The target is a four helix bundle protein from an unclassified Wenzhouxiangella.

Target sequence, possibly one domain of the protein: MRMVRAVYEVTASFPDEERYCLTAQMRRCAISVPSNIAEGAARSGNKEFVRYLIMARGSLMELDTQTWIAKDLGYIAEEVASLQSEFHEILAMLNGLIRNRRVTPAPD

Starting nanobody, numbered sequentially along the chain: QVQLQESGGGLVQAGGSLRLSCAASGRTSSIIIMGWFRQAPGKEREFVAAVNMPGGATYNADSVKGRFTISRDNAKNTVSLQMNSLKPEDTAVYYCAALAGVLRSGSVSLYWGQGTQVTVSS

In silico complex, binder last:
């Protein structure tokens, strides 16, 4: 599933008064995840890559909270489970790299 | 879109070895991270190992450090997981995963293989 597309589709039904608030914030966070991962991948250092993964994780955790807020406000219902499942799968990959950031040489 | 195909699973006695392989096809130039997760019955899917495909840096969960080695072949868009000194606790379905970046599609996507069973008998 393309996470950014899913966030845009879900937020398209939010009330107009959220256009510059929750809708904009969720869409900005959703875009930041792939942007930080791509930026980190373009860097030459492993430490720098992990720094960008930490930023992507922060944006993704913020988006997860905003999705919960949208549910609490009544803007979404069933979509929450699908969205958060995708967020948590990406989080598991990011956390795997961040938590294990020491480079392990291949055995000869 | 990216497709992942695992191979190499099976039944092995404790202390033995297996080598898993995962071949990526489709828009493979967008892949940034490839790796392995596993899920034992009744447990959550857990991180095992991953590699940064452009830079080649590898990452291993503490539970498998010193026993499992992930490697990549960028020419074939393949990652392998060499699993040595296998224990019954390593019994799980092993899933290949690929995190594809935004550069061409404007999105991030996580792709999963179908999984391959690894069973370690005592």
């Amino acid at each position: 599933m393309r996470m950014v597309r899913a966030v845009y589709e879900v937020t398209a039904s939010f009330p107009d008064e959220e256009r510059y608030c929750l809708t904009a914030q969720m869409r900005r966070c959703a875009i930041s995840v792939p942007s930080n991962i791509a930026e980190g991948a373009a860097r030459s250092g492993n430490k720098e890559f992990v720094r960008y993964l930490i930023m992507a994780r922060g944006s993704l955790m913020e988006l997860d909270t905003q999705t919960w807020i949208a549910k609490d406000l009544g803007y979404i219902a069933e979509e929450v489970a699908s969205l958060q499942s995708e967020f948590h799968e990406i989080l598991a990959m990011l956390n795997g790299l961040i938590r294990n950031r020491r480079v392990t040489p291949a055995p000869d | 879109q990216v497709q992942l195909q695992e191979s190499g699973g099976g039944l092995v006695q404790a202390g033995g070895s297996l080598r898993l392989s995962c071949a990526a096809s489709g828009r493979t130039s967008s892949i940034i991270i490839m790796g392995w997760f596993r899920q034992a019955p009744g447990k959550e899917r857990e991180f095992v190992a991953a590699v940064n495909m452009p830079g080649g840096a590898t990452y291993n969960a503490d539970s498998v450090k010193g026993r499992f080695t992930i490697s990549r072949d960028n020419a074939k868009n393949t990652v392998s997981l060499q699993m040595n000194s296998l224990k019954p606790e390593d019994t799980a379905v092993y899933y290949c995963a690929a995190l594809a970046g935004v550069l061409r599609s404007g999105s991030v996507s996580l792709y999963w293989g179908q999984g391959t069973q690894v069973t370690v008998s005592s």

Every complex here is a computed model, and every binding outcome is a prediction drawn from it.

Is there any binding benefit from G106P? Yes, a predicted benefit. The binder's glycine, in CDR3, has no stable contact, while proline grazes target V4 and P34, and the neighboring S107 now rests against V4. Proline restricts the backbone, so it may help by steadying the loop. This variant becomes the template.

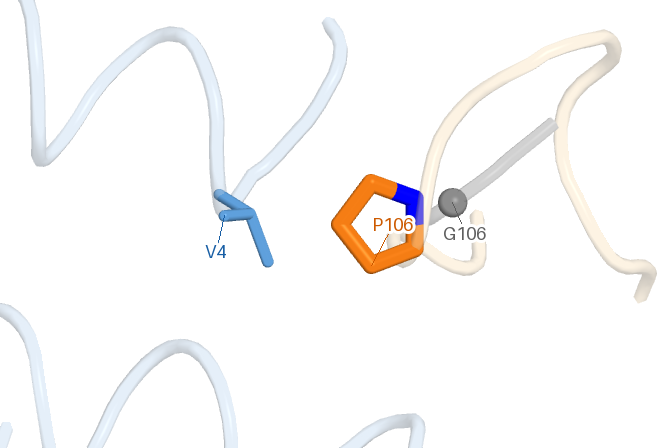
G106P near target V4, with the old side chain in gray, the new one in orange and target residues in blue. Each close-up shows one of several predicted models, with close polar atoms joined by dashes; only those that persist from model to model count as bonds in the text.

Can you tell me if I33P+N52Q+L110Q compromises binding? Yes, predicted binding is badly compromised. In the template, binder I33 in CDR1 lies against target F49, M93 and L97, N52 in CDR2 touches F49, and L110 in CDR3 covers E89, I90 and M93. The variant has no reliable placement on the target. Losing two hydrophobic side chains could explain that, but no single swap can be blamed.

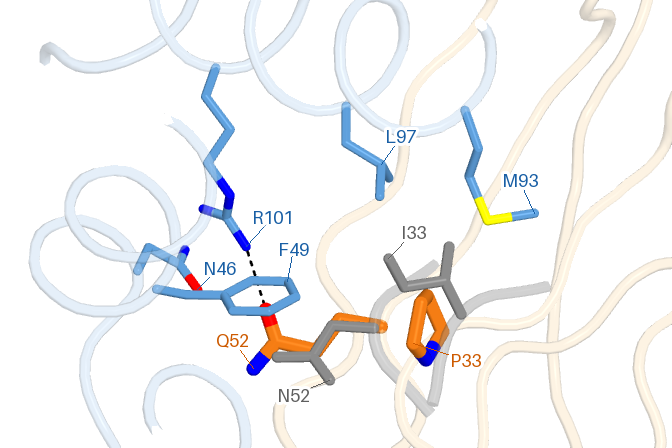
I33P and N52Q, with target F49, M93 and L97.

Suppose someone swapped in I32S+I33T+Y59D. Would that be an upgrade? No, a steep predicted downgrade. Binder I32 had touched target I37 and F49, I33 had covered F49, M93 and L97, and Y59 in CDR2 had lain along L97, N100 and R101. Again the model finds no convincing arrangement, probably because smaller, polar replacements leave this largely nonpolar surface poorly covered.

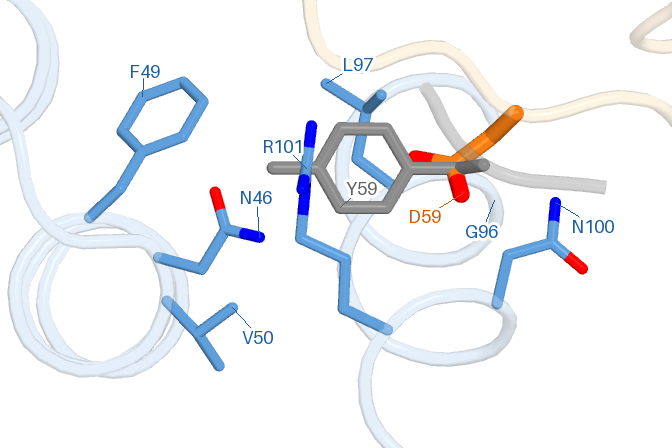
Y59D, with target L97, N100 and R101.

Does binding gain anything from N52R+G101V? Yes, a large predicted gain. Like asparagine, binder R52 touches target F49, but it also hydrogen-bonds to the backbone of G40, A41 and R43. Carbonyls at the end of a helix are natural partners for arginine. In CDR3, V101 settles on target P34, I37 and A38, where glycine had no lasting contact, and binder L103 also reaches A38. Both swaps plausibly contribute, and both enter the template.

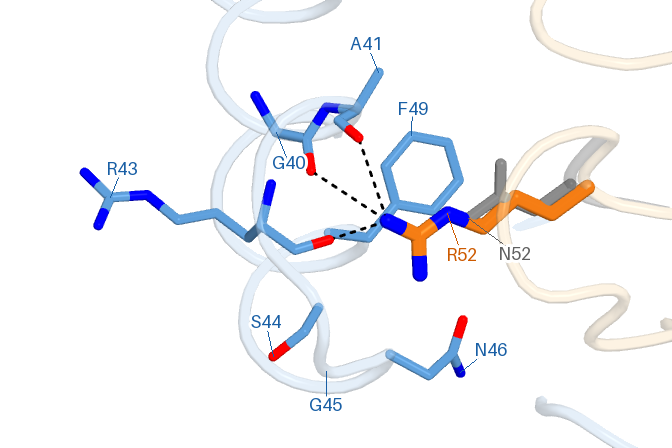
N52R, with target G40, A41, R43 and F49.

Does V101I+S107W compromise binding? Yes, it is predicted to weaken it. Binder I101 keeps target I37 and A38 but loses P34. W107 adds target V4 to the R2 contact that serine already made, yet binder I32, L103 and V108 come away from F49, A38 and I90, respectively. The extra bulk may disturb how CDR3 sits.

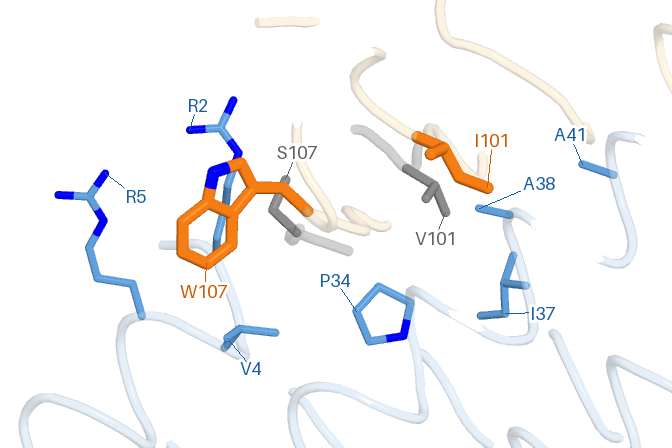
V101I and S107W, with target R2, V4, P34, I37 and A38.

Would swapping in I33V+A57D be an upgrade? Yes, a predicted upgrade. Binder V33 touches the same target F49, M93 and L97 as isoleucine, and D57 in CDR2 touches N46 as alanine did. Elsewhere, binder R27 no longer sits near target R2, which may relieve some repulsion, but the contacts do not clearly explain the gain. The template takes both swaps.

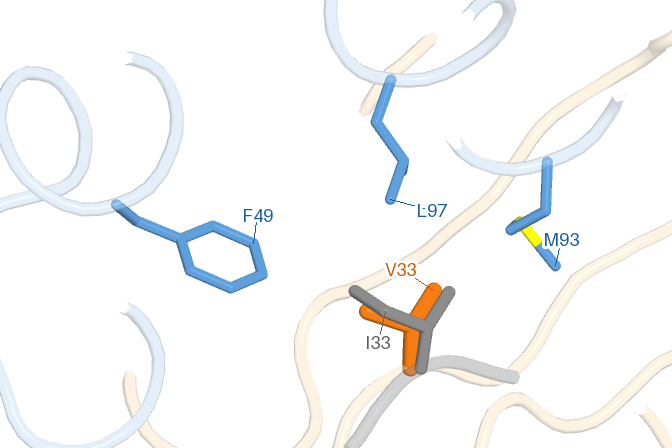
I33V, with target F49, M93 and L97.

Any binding benefit from V101P+V108I? None; the pair is a predicted liability. Proline at binder position 101 gives up valine's hold on target P34, I37 and A38. I108, also in CDR3, reaches that patch but leaves target I90, while binder L99 loses M93 and L103 loses A38. Covering the patch from another position apparently does not make up for these losses.

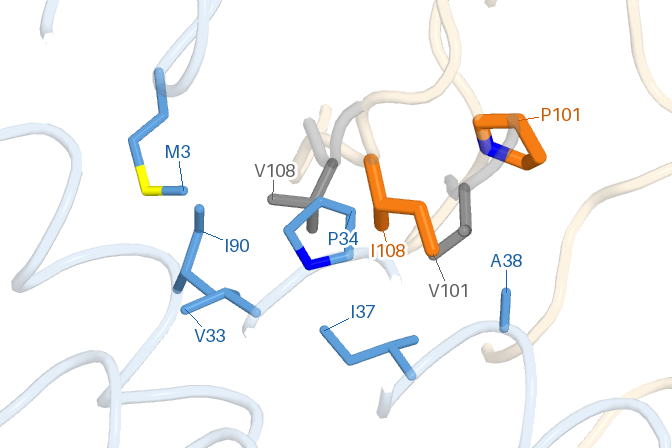
V101P and V108I, with target P34, I37, A38 and I90.

Can you tell me whether R52Y compromises binding? Yes, severely, by prediction. Tyrosine touches target F49, L97 and R101 but makes none of arginine's backbone hydrogen bonds. The binder shifts, gaining some framework contacts while its I32 and V33 both leave F49. This swap comes alone, so it shows that arginine matters here, most likely as a hydrogen-bonded anchor.

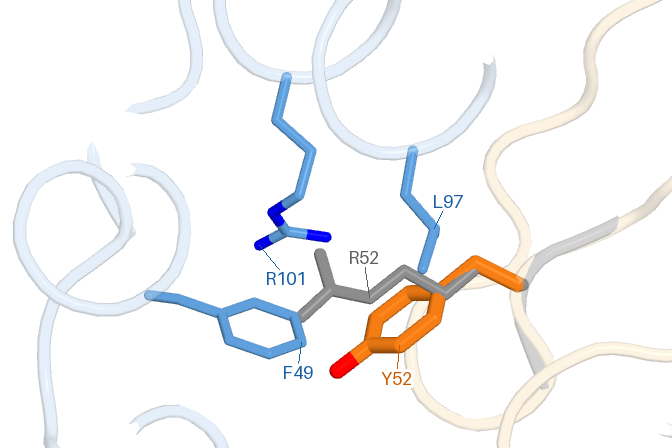
R52Y, with the old binder laid onto the new pose, beside target F49, L97 and R101.

Suppose we swap in R104E+L110I. Is that an upgrade? No, the prediction is more of a wash. Binder position 104 in CDR3 has no consistent target contact with either charge, and I110 covers target E89, I90 and M93 just as leucine does. That site seems to accept either hydrophobic shape. The template stays as it is.

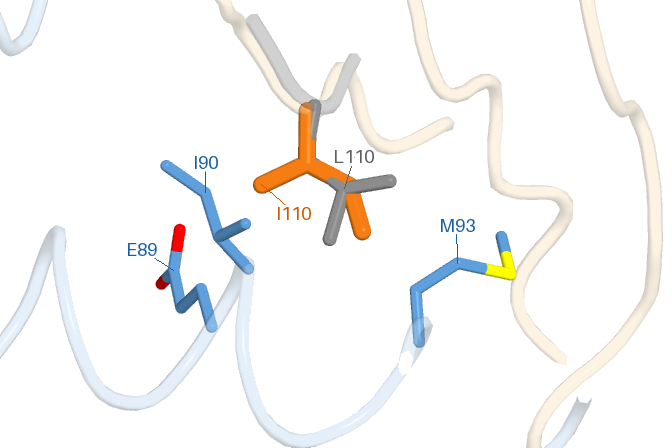
L110I, with target E89, I90 and M93.

Is there a benefit from R52Y+P106S+L110I? None; it is a heavy predicted liability. Binder Y52 keeps target F49 but again lacks the backbone hydrogen bonds. S106 only brushes V4 and P34, where proline sat against P34, and I110 loses I90. R52Y was very costly on its own, so it could account for the drop without the other two.

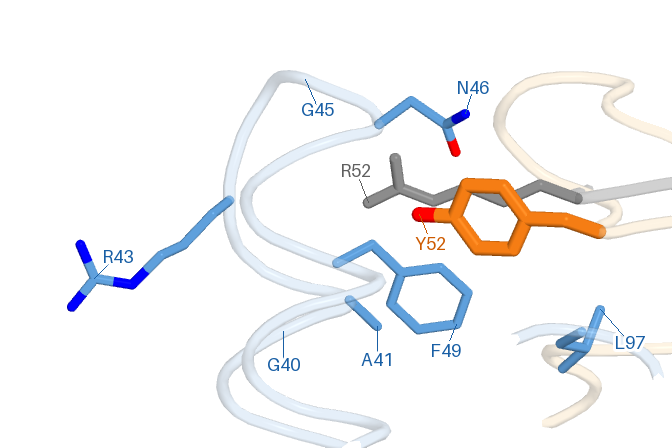
R52Y, with target G40, A41, R43 and F49.

Does A100S+S105T+L110I compromise binding? No, predicted binding is intact, though no better, and the template is unchanged. Binder positions 100 and 105 in CDR3 stay out of regular contact before and after, and I110 retains target E89, I90 and M93. These conservative swaps seem to change little that the target touches.

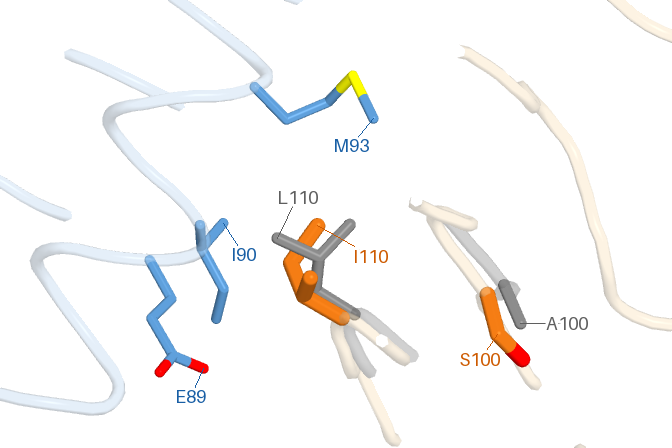
L110I and A100S, with target E89, I90 and M93.

What if someone swapped in Y59Q+V101L+S105D: an upgrade? No, a major predicted downgrade. Binder Y59 had hydrogen-bonded to target N46 and lain against N46, L97, N100 and R101, whereas glutamine only skims G96, L97 and R99. L101 loses target P34, and binder R52 loses its bonds to G40 and A41. D105, at a previously idle position, forms salt bridges with target R2 and R5, but these apparently cannot offset so much lost contact.

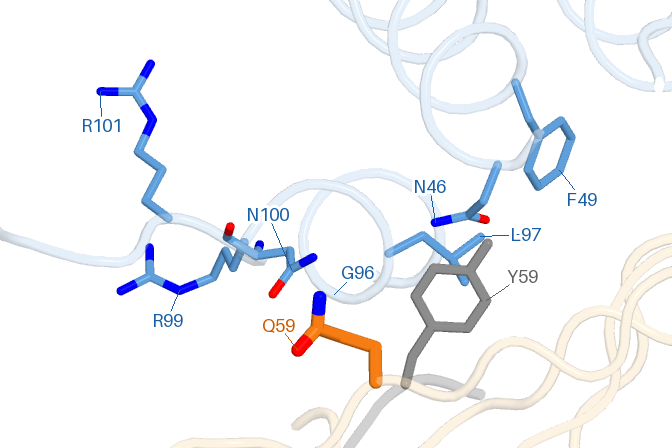
Y59Q, with target N46, L97, N100 and R101.

Does R52I+P106H bring any benefit? No, it is a predicted liability. Binder I52 touches target F49 and L97, but its side chain cannot hydrogen-bond to the helix end. H106 contacts target V4 in place of P34. Binder D57 trades N46 for a salt bridge with target R102, yet once more a new ion pair comes with a net loss, plausibly because the arginine anchor is gone.

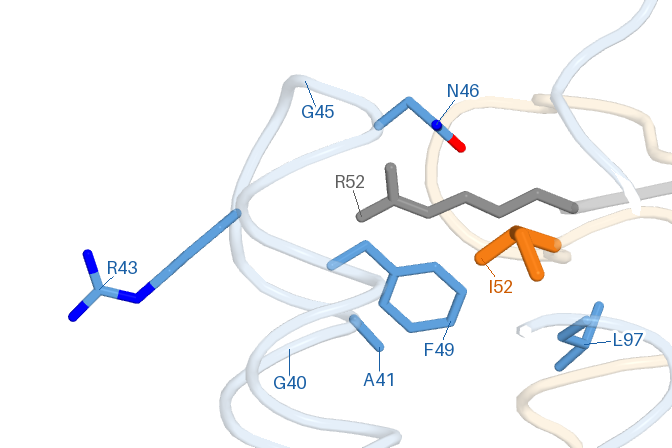
R52I, with target G40, A41, R43, F49 and L97.

Can you tell me if I32V+P54S+S105T compromises binding? It doesn't; it is predicted to strengthen it. Binder V32 keeps target A41 and F49 and adds I37, which binder L99 now reaches too. S54 in CDR2 and T105 lightly touch A41 and R2, respectively, where their predecessors had no steady partner. Closer packing around I37 is a reasonable explanation, though no swap is tested alone. All three join the template.

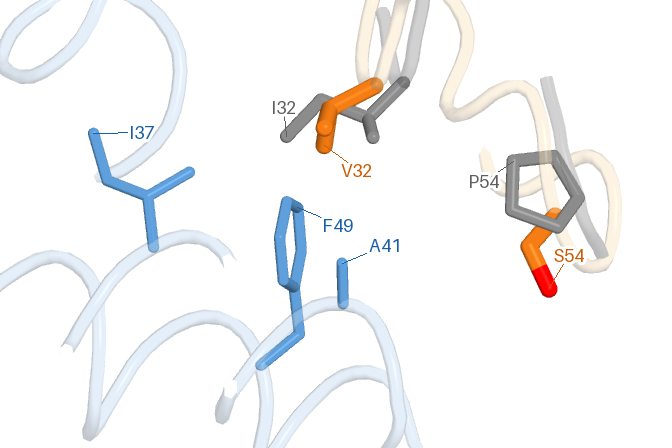
I32V and P54S, with target I37, A41 and F49.

Suppose someone swapped in R52E+V101N. Would binding get an upgrade? No, a sharp predicted downgrade. Binder E52 still touches target F49, but a carboxylate cannot donate hydrogen bonds to backbone carbonyls. Polar N101 merely grazes A38, where valine covered P34, I37 and A38. Binder W112 also loses its hydrogen bond to target E89, suggesting that the disruption spreads across the interface.

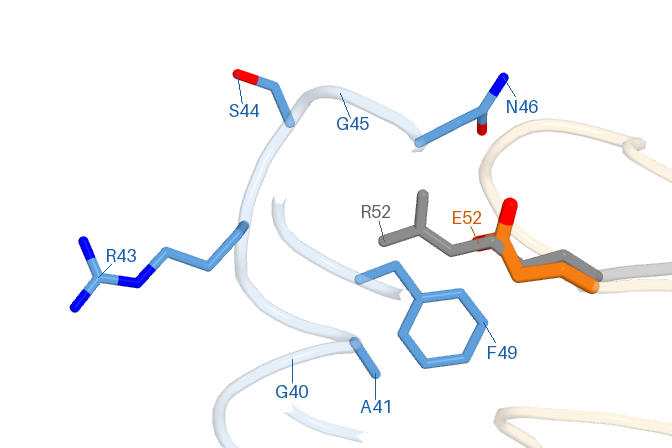
R52E, with target G40, A41, R43 and F49.

Any binding benefit from T105I? No benefit and no harm are predicted. The binder's threonine only brushes target R2, and isoleucine finds no lasting partner, so the added hydrophobic surface seems to have nothing to cover. The template keeps threonine.

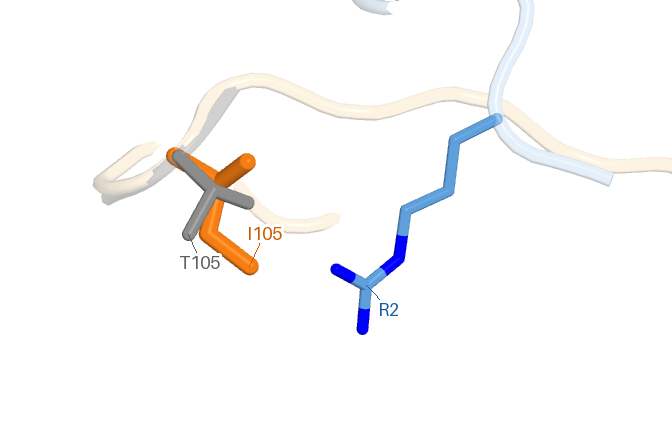
T105I, with target R2.

The best design is therefore the template carrying I32V+I33V+N52R+P54S+A57D+G101V+S105T+G106P. It is predicted to bind far better than the starting nanobody, with a confidently modeled interface.

Final sequence: QVQLQESGGGLVQAGGSLRLSCAASGRTSSIVVMGWFRQAPGKEREFVAAVRMSGGDTYNADSVKGRFTISRDNAKNTVSLQMNSLKPEDTAVYYCAALAVVLRTPSVSLYWGQGTQVTVSS

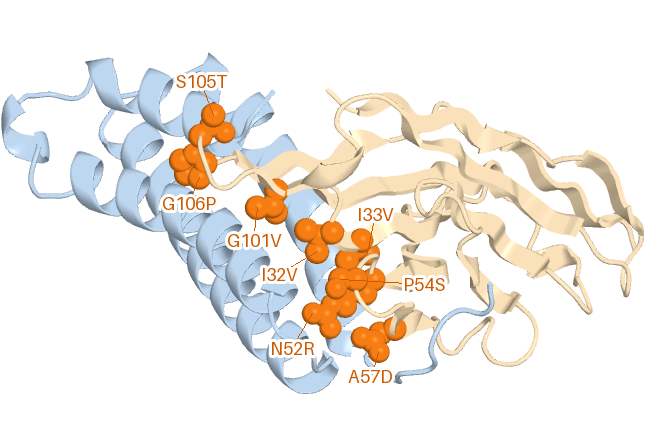
The whole final complex, with the target in pale blue, the binder in pale orange and side chains that differ from the start as orange spheres.

So what does this target want from a binder? The predictions favor arginine at binder position 52, donating hydrogen bonds to the backbone of target G40, A41 and R43. They favor compact hydrophobic side chains around it: valines at binder positions 32 and 33 for the surface formed by target I37, F49, M93 and L97, and valine at 101 for target P34, I37 and A38. They also favor keeping binder Y59, which pairs a hydrogen bond to target N46 with broad packing.

The rest of the modeled interface calls for binder P106 and V108 against target P34, and leucine or isoleucine at 110 over target I90 and M93. The binder's framework contributes too, with F37 on target A92 and M93, F47 on G96 and N100, and W112 hydrogen-bonded to E89. Binder positions 100, 104 and 105 appear more forgiving.

The predictions argue against replacing binder R52 and, on the evidence of combined swaps, against making the hydrophobic contacts polar, enlarging V101 or giving up Y59. In these models, new salt bridges at the edge do not make up for lost backbone hydrogen bonds and close packing.